# Reshaping an antibody interface on a bacterial Fido domain

The target is a bacterial Fido domain-containing protein. The site combines a helical face, the tyrosine-bearing loop that follows it, and a few side chains from neighboring helices.

Target sequence: MPNEGIQFLSVDEAIAIHDRLIERFGGKSGIRDKGLLESALFRPQTGYYDDIAELAAALFESLILNHAFVDGNKRVAFFATDTFLRLNGWKLSVETESAHTFIVGMLERGDCSYERLLPWIKESLVRI

The binder is an antibody Fv, starting as: VH: QVQLVQSGAEVKKPGASVKVSCKAFGYTFTSDRIHWVRQAPGQGLEWVGWISPDTGKTNYAQKFQGRVTMTRDTSISTAYMELSRLRSDDTAVYYCARGSKALPALIIWGQGTMVTVSS VL: DIQMTQSPSSVSASVGDRVTIACRASESIGNYLNWYQQRPGKAPQLLIYAANTLQSGVPSRFSGSGSGTDFTLTINSLQPEDFATYYCQQSKNSNPTFGGGTKLEIK

In silico complex, binder last:
């Protein structure tokens, strides 16, 4: 099974992450579409992905694209992906603010796709 | 420019085997899975299975488990599907398709290979 | 396995008409639903992914909607090249399944 031994984020965990990010950084709270949140979090479990970096890239992109929260979707995508990696013994080597700036840059260019995210994740990925 | 080109039509007798090839052009062959989908004359699409060209890992529809073998040769960017113990109801067009991980979806399809099984 | 049911199995329409094709999944598939167009004698082509996102190069007269179990493909102002068979396909898991197809015929 491609997902054996992988710990995935639950909907409740993603909501908790979002709540904490709104408290820290501001923005409007709330979920725009819970079904799209469920779908975004499930995407790594669809069986299309072969390694941890691919799973992370898929999770990241799906949270961005599904846009399930009223606000803070970019931050949730980053921090949920970071949490997912840490649960599985990995972390991103870049500082949080630098990573967020990179993400904003990708979105402004229209470049936030699985194909663009995957190399960046692979370059940044380190073992805990 | 991205395309999948399949081997030519085959005529087989019941009990024989057939091996269809699918050569990839214009993209990194190992980046996405190759799916096989068949379509009997006048019928709908039926998923047969996929192969990961990077690892050689396969996944087959239950109906074909034990009769189908998917392989690849990464040096020539070619995937293969072999179906054994052919029956007349295996008569179909067999398609290969690039399964994009990004969407996910079957984004590029080969032209199809007609396999006719008749006694 | 997730079963995909399309309706109708065929529909007759004229150039310029609006046509709606339905697809139902046997369990919730979120937005993991793709649509393919197959012209006679040709391979299928991806039309829509993620329920409502048009593949590059697909005309804007095509649109998709729905989530969960019920999905719709809509074609506005049919053109001669739209007379084809349309298939939905779930991509929620690594064992994709197709609907039975809807043949769109000229009236």
């Amino acid at each position: 099974m491609p997902n054996e031994g992988i710990q995935f984020l639950s909907v409740d965990e993603a909501i908790a992450i979002h709540d904490r990010l709104i408290e820290r950084f501001g923005g409007k709270s709330g979920i725009r579409d819970k079904g799209l949140l469920e779908s975004a979090l499930f995407r790594p479990q669809t069986g299309y992905y072969d390694d941890i970096a691919e799973l992370a890239a898929a999770l990241f992109e799906s949270l961005i694209l599904n846009h399930a929260f009223v606000d803070g979707n970019k931050r949730v995508a980053f921090f949920a992906t970071d949490t997912f990696l840490r649960l599985n013994g990995w972390k991103l080597s870049v500082e949080t603010e630098s990573a967020h700036t990179f993400i904003v840059g990708m979105l402004e260019r229209g470049d936030c796709s699985y194909e663009r995210l995957l190399p960046w994740i692979k370059e940044s990925l380190v073992r805990i | 420019q991205v395309q999948l080109v399949q081997s030519g039509a085959e005529v087989k007798k019941p009990g024989a085997s057939v091996k269809v090839s699918c050569k990839a052009f214009g993209y990194t062959f190992t980046s996405d899975r190759i799916h096989w989908v068949r379509q009997a004359p006048g019928q709908g699409l039926e998923w047969v299975g996929w192969i990961s060209p990077d690892t050689g890992k396969t996944n087959y529809a239950q109906k074909f488990q034990g009769r189908v073998t998917m392989t690849r040769d990464t040096s020539i960017s070619t995937a293969y599907m072999e179906l054994s113990r052919l029956r007349s109801d295996d008569t179909a067009v067999y398609y290969c398709a690039r399964g994009s991980k990004a969407l996910p979806a079957l984004i590029i399809w080969g032209q199809g290979t007609m396999v006719t099984v008749s006694s | 396995d997730i079963q995909m049911t399309q309706s109708p199995s065929s529909v007759s329409a004229s150039v310029g008409d609006r046509v709606t094709i339905a697809c139902r999944a046997s369990e919730s598939i979120g937005n993991y639903l793709n649509w393919y167009q197959q012209r006679p004698g040709k391979a299928p082509q991806l039309l829509i992914y993620a329920a409502n996102t048009l593949q590059s190069g697909v005309p804007s007269r095509f649109s998709g909607s729905g989530s969960g179990t019920d999905f719709t493909l809509t074609i506005n102002s049919l053109q001669p090249e739209d007379f084809a068979t349309y298939y939905c396909q779930q991509s929620k898991n690594s064992n994709p399944t197709f609907g039975g197809g809807t043949k769109l015929e000229i009236k």

Numbering runs sequentially along each chain, and binder residues are marked VH or VL. All structures and binding effects here are computed, and would need experiments to confirm them. Each step mutates the working design, meaning the best variant so far, and is compared with it.

## The CDR3 loops and the target's tyrosine loop

Step 1 changes VH lysine 101 to alanine. This CDR-H3 lysine forms salt bridges with target Asp50 and Glu54, lies against Tyr49, Glu54 and Tyr114, and hydrogen-bonds to Tyr49 through its backbone. If the mutation is made, binding is likely to be poorer, so the lysine stays. The variant cannot be placed reliably on the target, but losing a long, positive side chain beside acidic residues is a plausible cause.

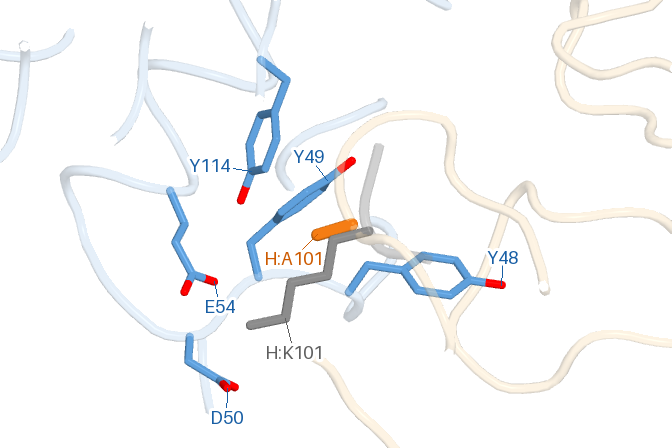
VH lysine 101 to alanine, with the old side chain gray, the new one orange, and target Tyr48, Tyr49, Asp50, Glu54 and Tyr114 blue. In every panel, a dashed line is a polar contact in that particular model; a bond that most other predictions lack is treated as absent in the text.

Step 2 takes VH proline 104 to glycine and VL asparagine 93 to histidine. The proline rests on target Tyr48, to which the asparagine's backbone hydrogen-bonds. By the model's reckoning, this variant binds about as well as the working design, which is retained. The glycine only grazes Tyr48, and the histidine brushes target Phe42, Thr46 and Tyr48, so the original contacts appear dispensable.

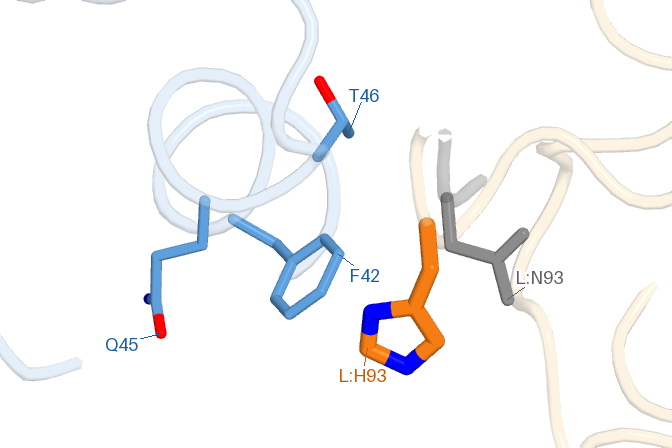
VL asparagine 93 to histidine beside target Phe42, Gln45 and Thr46.

Step 3 replaces the same partners of target Tyr48, changing VH proline 104 to tyrosine and VL asparagine 93 to methionine. Assessed for binding, the variant is predicted to roughly match the working design, and is set aside. The tyrosine meets target Arg43 and Tyr48 and hydrogen-bonds to Tyr49, while the methionine lies on Phe42 and Thr46. However, VH Lys101 loses its hold on Tyr49 and its packing against Glu54, which may cancel the gains.

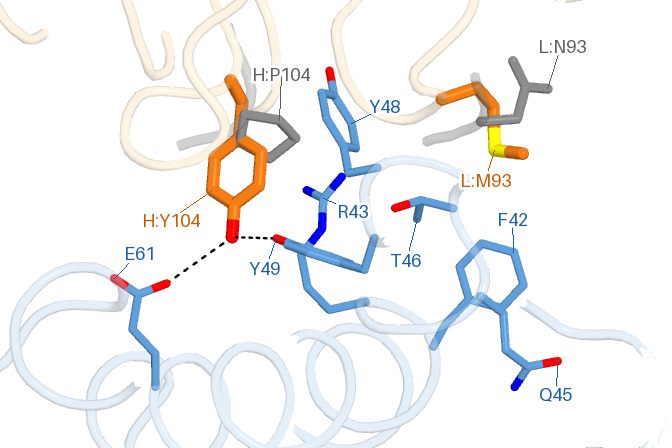
VH proline 104 to tyrosine and VL asparagine 93 to methionine among target Phe42, Arg43, Thr46, Tyr48 and Tyr49.

Step 4 combines VH leucine 103 to glutamine with VL serine 94 to histidine. The leucine scarcely reaches target Arg43; the serine sits against Gly47 and shares a backbone hydrogen bond with Thr46. The predicted effect on binding is about neutral, and neither mutation is kept. The glutamine stays peripheral, while the histidine hydrogen-bonds to the Gly47 backbone instead, apparently an even trade.

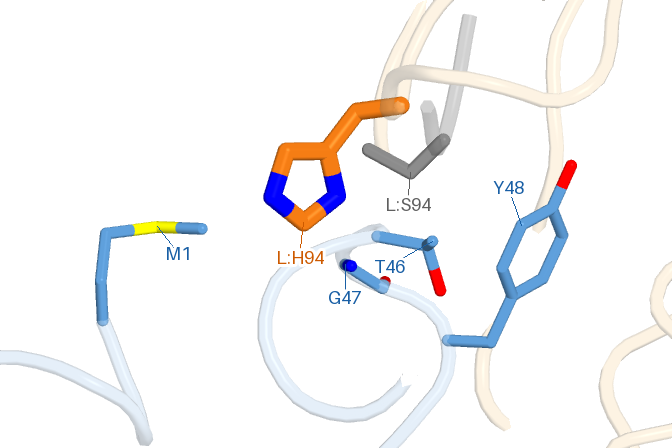
VL serine 94 to histidine near target Thr46, Gly47 and Tyr48.

## The helical face and its surroundings

Step 5 changes VL glycine 30 to leucine in CDR-L1, where the glycine makes only glancing contact with target Ser39. Should the binder carry this mutation, its predicted affinity rises sharply, and the variant becomes the working design. The leucine settles against target Glu38 and Phe42, probably burying helix surface that glycine leaves uncovered.

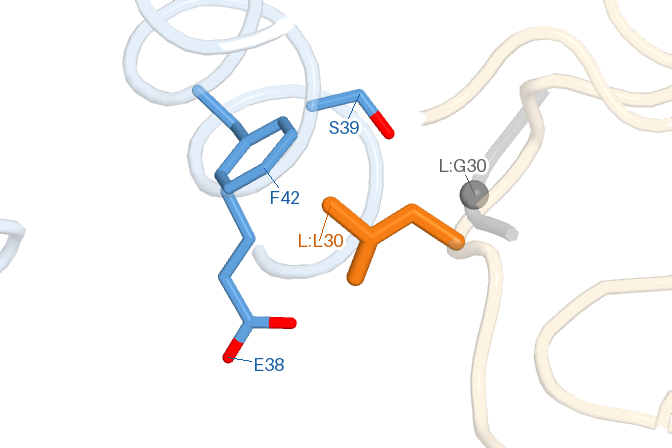
VL glycine 30 to leucine with target Glu38, Ser39 and Phe42.

Step 6 takes VH alanine 102 to aspartate and VL asparagine 31 to glutamine. The alanine's backbone hydrogen-bonds to target Arg43, and the asparagine to Ser39. Once both are introduced, the Fv is expected to become a much weaker binder, so they are dropped. The hydrogen bonds survive and the aspartate lies against target Tyr114, so the contacts do not explain the loss. A carboxylate near target Glu115 could be costly, but neither mutation is tested alone.

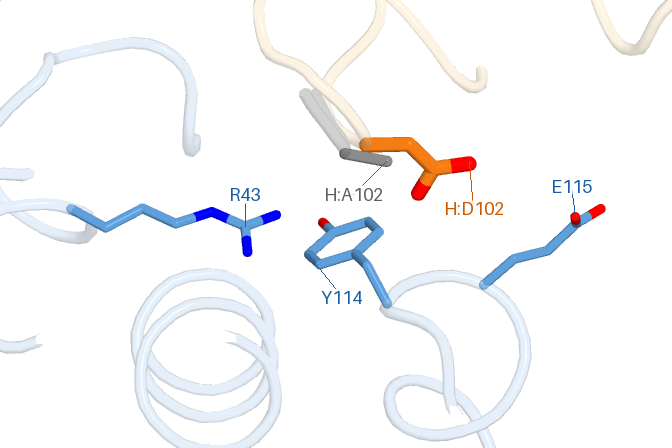
VH alanine 102 to aspartate beside target Arg43, Tyr114 and Glu115.

Step 7 pairs VH alanine 102 to serine with VL tyrosine 32 to glutamate. The alanine has its backbone bond to target Arg43; the tyrosine covers Ser39, Arg43 and Thr46 and hydrogen-bonds to the Ser39 and Arg43 backbones. If these mutations are made, binding is likely to be far poorer, and neither is kept. The serine preserves the backbone bond and the glutamate forms a salt bridge with Arg43, but both VL 31 and VL 32 let go of Ser39. An ion pair may be poor compensation for a broad ring, though the serine could share the blame.

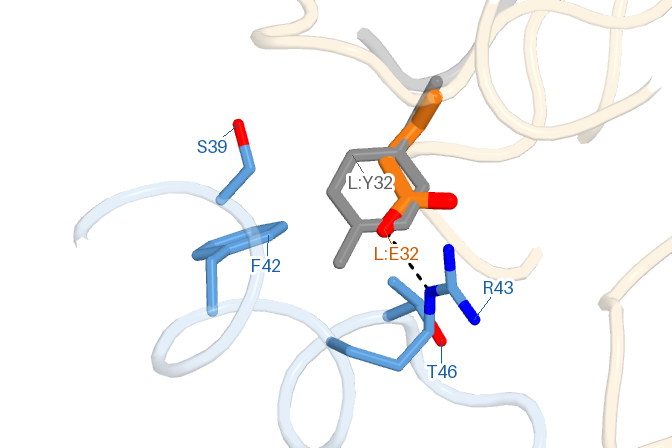
VL tyrosine 32 to glutamate with target Ser39, Phe42, Arg43 and Thr46.

Step 8 changes VL asparagine 31 to leucine and VL proline 96 to tyrosine. The asparagine hydrogen-bonds to target Ser39, and the proline just reaches Tyr48. By the model's reckoning, this is a weaker binder than the working design, which stands. The new tyrosine lies against Tyr48 and hydrogen-bonds to it, but the leucine only skims target Leu36 and Ser39. Losing the Ser39 bond, along with the VL Asn93 backbone bond to Tyr48, may outweigh the additions.

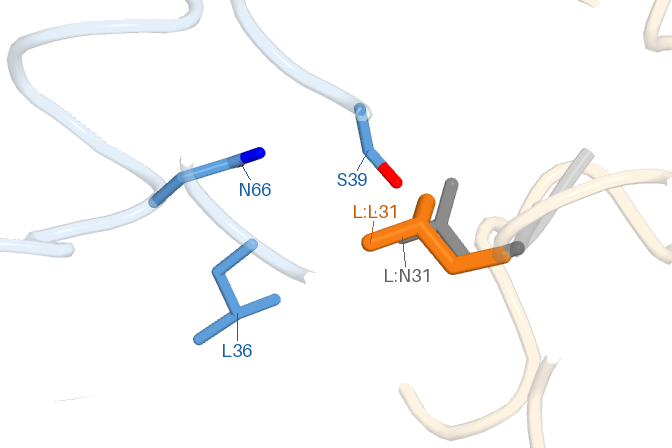
VL asparagine 31 to leucine near target Leu36, Ser39 and Asn66.

Step 9 takes VL leucine 30 to arginine and VL lysine 92 to glutamine. Both original residues lean on target Phe42, and the leucine also on Glu38. The variant is computed to bind far less strongly than the working design and is discarded. Both replacements still meet Phe42, but the Glu38 contact disappears with no salt bridge in its place. Losing leucine's nonpolar fit is a likely contributor, although the glutamine may also matter.

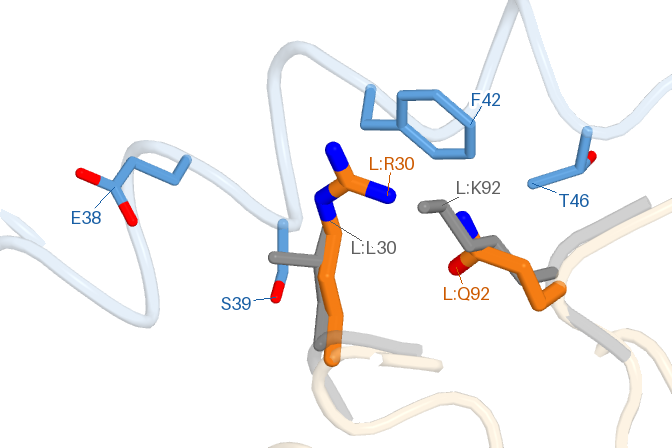
VL leucine 30 to arginine and VL lysine 92 to glutamine with target Glu38, Ser39, Phe42 and Thr46.

## Around target Tyr48

Step 10 changes VH arginine 33 to histidine in CDR-H1. The arginine lies on target Tyr48, hydrogen-bonds to the Gly47 backbone and forms a salt bridge with Asp50. The predicted effect is favorable for binding, and the histidine joins the working design. It keeps the Tyr48 packing without those polar links, while VH Thr55 comes against Asp50. The contacts alone do not account for the gain; perhaps a compact ring is easier to accommodate than a long, flexible chain.

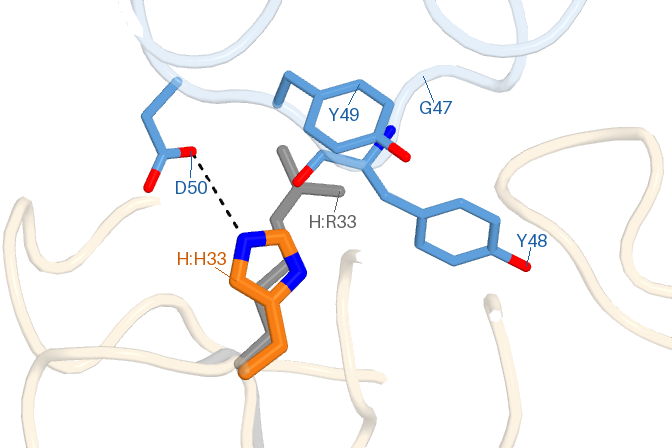
VH arginine 33 to histidine beside target Gly47, Tyr48, Tyr49 and Asp50.

Step 11 combines VH proline 104 to leucine with VL tyrosine 32 to phenylalanine. The proline touches target Tyr48, while the tyrosine spans Ser39, Phe42, Arg43 and Thr46 and hydrogen-bonds to the helix backbone. Should the binder carry both, its affinity is expected to rise, and both go forward. The leucine reaches target Thr46, Tyr48 and Tyr49, the phenylalanine keeps the ring contacts without the hydrogen bonds, and VH Lys101 gains a backbone bond to Arg43. Broader nonpolar packing probably helps, though the credit cannot be divided.

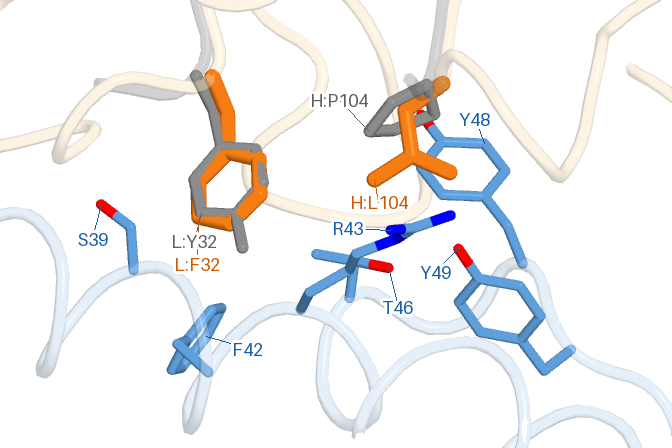
VH proline 104 to leucine and VL tyrosine 32 to phenylalanine with target Ser39, Phe42, Arg43, Thr46, Tyr48 and Tyr49.

## VL around target Phe42

Step 12 changes VL lysine 92 to aspartate, where the lysine lies against target Phe42. Once it is introduced, the Fv becomes a weaker binder in the model, so the lysine remains. The aspartate hardly reaches Phe42 or Thr46, presumably because it lacks the long aliphatic stretch that lysine lays on the ring.

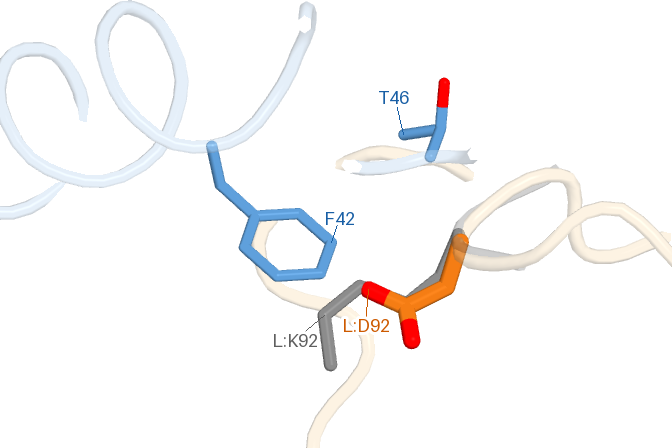
VL lysine 92 to aspartate near target Phe42 and Thr46.

Step 13 takes VL leucine 30 to lysine and VL serine 91 to aspartate. The leucine contacts target Glu38 and Phe42, and the serine Tyr48. If both are made, predicted binding is poorer, and neither is kept. The lysine meets Ser39 and Phe42 but, like arginine, gives up Glu38. The aspartate stays on Tyr48, while VH Asp54 now sits near target Glu54. Either the altered packing or this repulsion could contribute.

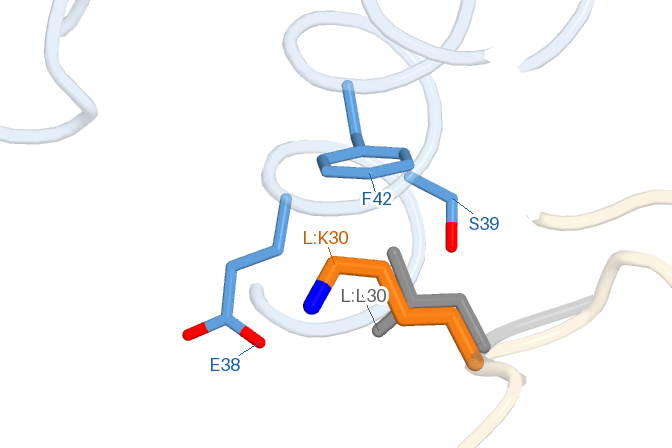
VL leucine 30 to lysine with target Glu38, Ser39 and Phe42.

## The tyrosine loop and its acidic neighbors

Step 14 changes VL proline 96 to tryptophan, at a position that only brushes target Tyr48. By the model's reckoning, the variant is about as good a binder as the working design, and the proline stays. The tryptophan presses against Tyr48, and VH His33 and VH His35 gain hydrogen bonds to that residue. Meanwhile VL Ser91 and VL Asn93 lose Tyr48 contacts and VH Leu104 leaves target Thr46, suggesting that the bulk merely redistributes interactions.

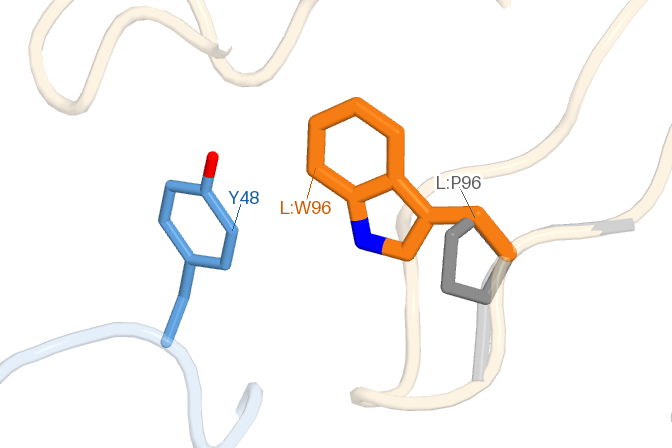
VL proline 96 to tryptophan beside target Tyr48.

Step 15 pairs VH lysine 101 to glutamate with VL proline 96 to valine. The lysine bridges target Asp50 and Glu54 and lies along Tyr49 and Tyr114; the proline grazes Tyr48. The variant is predicted to bind far less strongly than the working design and is dropped. The valine remains marginal. The glutamate keeps the backbone bonds and adds a hydrogen bond to Tyr114, but puts negative charge beside Asp50 and Glu54. Repulsion is the likeliest explanation, in line with the alanine result, although this pair does not isolate it.

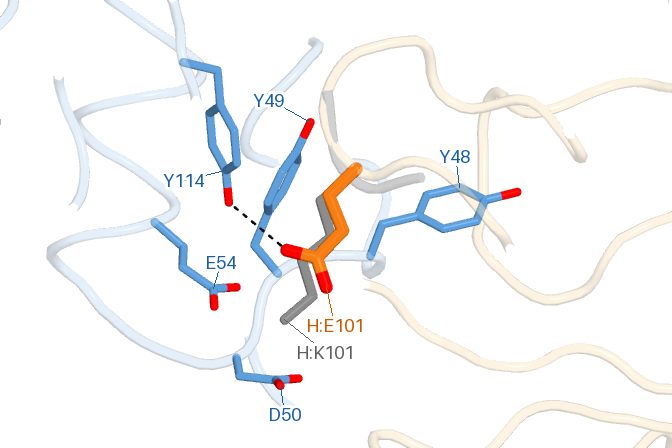
VH lysine 101 to glutamate among target Tyr48, Tyr49, Asp50, Glu54 and Tyr114.

## The interface as a whole

The best design overall comes from step 11. It carries VH His33, VH Leu104, VL Leu30 and VL Phe32, and is predicted to bind far better than the start. In its confidently modelled interface, VH His33 also hydrogen-bonds to target Asp50.

Final sequence: VH: QVQLVQSGAEVKKPGASVKVSCKAFGYTFTSDHIHWVRQAPGQGLEWVGWISPDTGKTNYAQKFQGRVTMTRDTSISTAYMELSRLRSDDTAVYYCARGSKALLALIIWGQGTMVTVSS VL: DIQMTQSPSSVSASVGDRVTIACRASESILNFLNWYQQRPGKAPQLLIYAANTLQSGVPSRFSGSGSGTDFTLTINSLQPEDFATYYCQQSKNSNPTFGGGTKLEIK

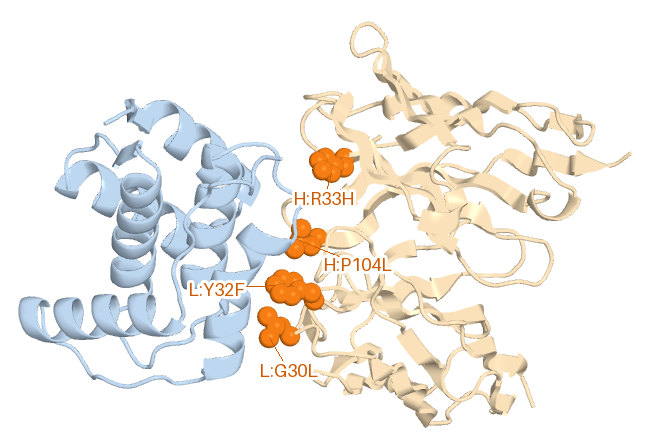
The whole final complex, with the target pale blue, the binder pale orange, and side chains that differ from the start as orange spheres.

Along the target helix from Glu38 to Thr46, the predictions favor largely nonpolar cover: leucine at VL 30, an aromatic ring at VL 32 and lysine's long chain at VL 92, with VL Asn31 hydrogen-bonding to Ser39. Around target Tyr48 they favor histidine at VH 33 and leucine at VH 104, the latter tested only together with VL Phe32. Target Asp50 and Glu54 call for a positive partner, supplied by VH Lys101.

They disfavor alanine at VH 101 and aspartate at VL 92. Paired mutations also argue, less directly, against acidic residues at VH 101, VH 102 and VL 32, and against basic ones at VL 30. Extra bulk at VL 96 brings no predicted benefit, so added contacts are worth weighing against those they displace.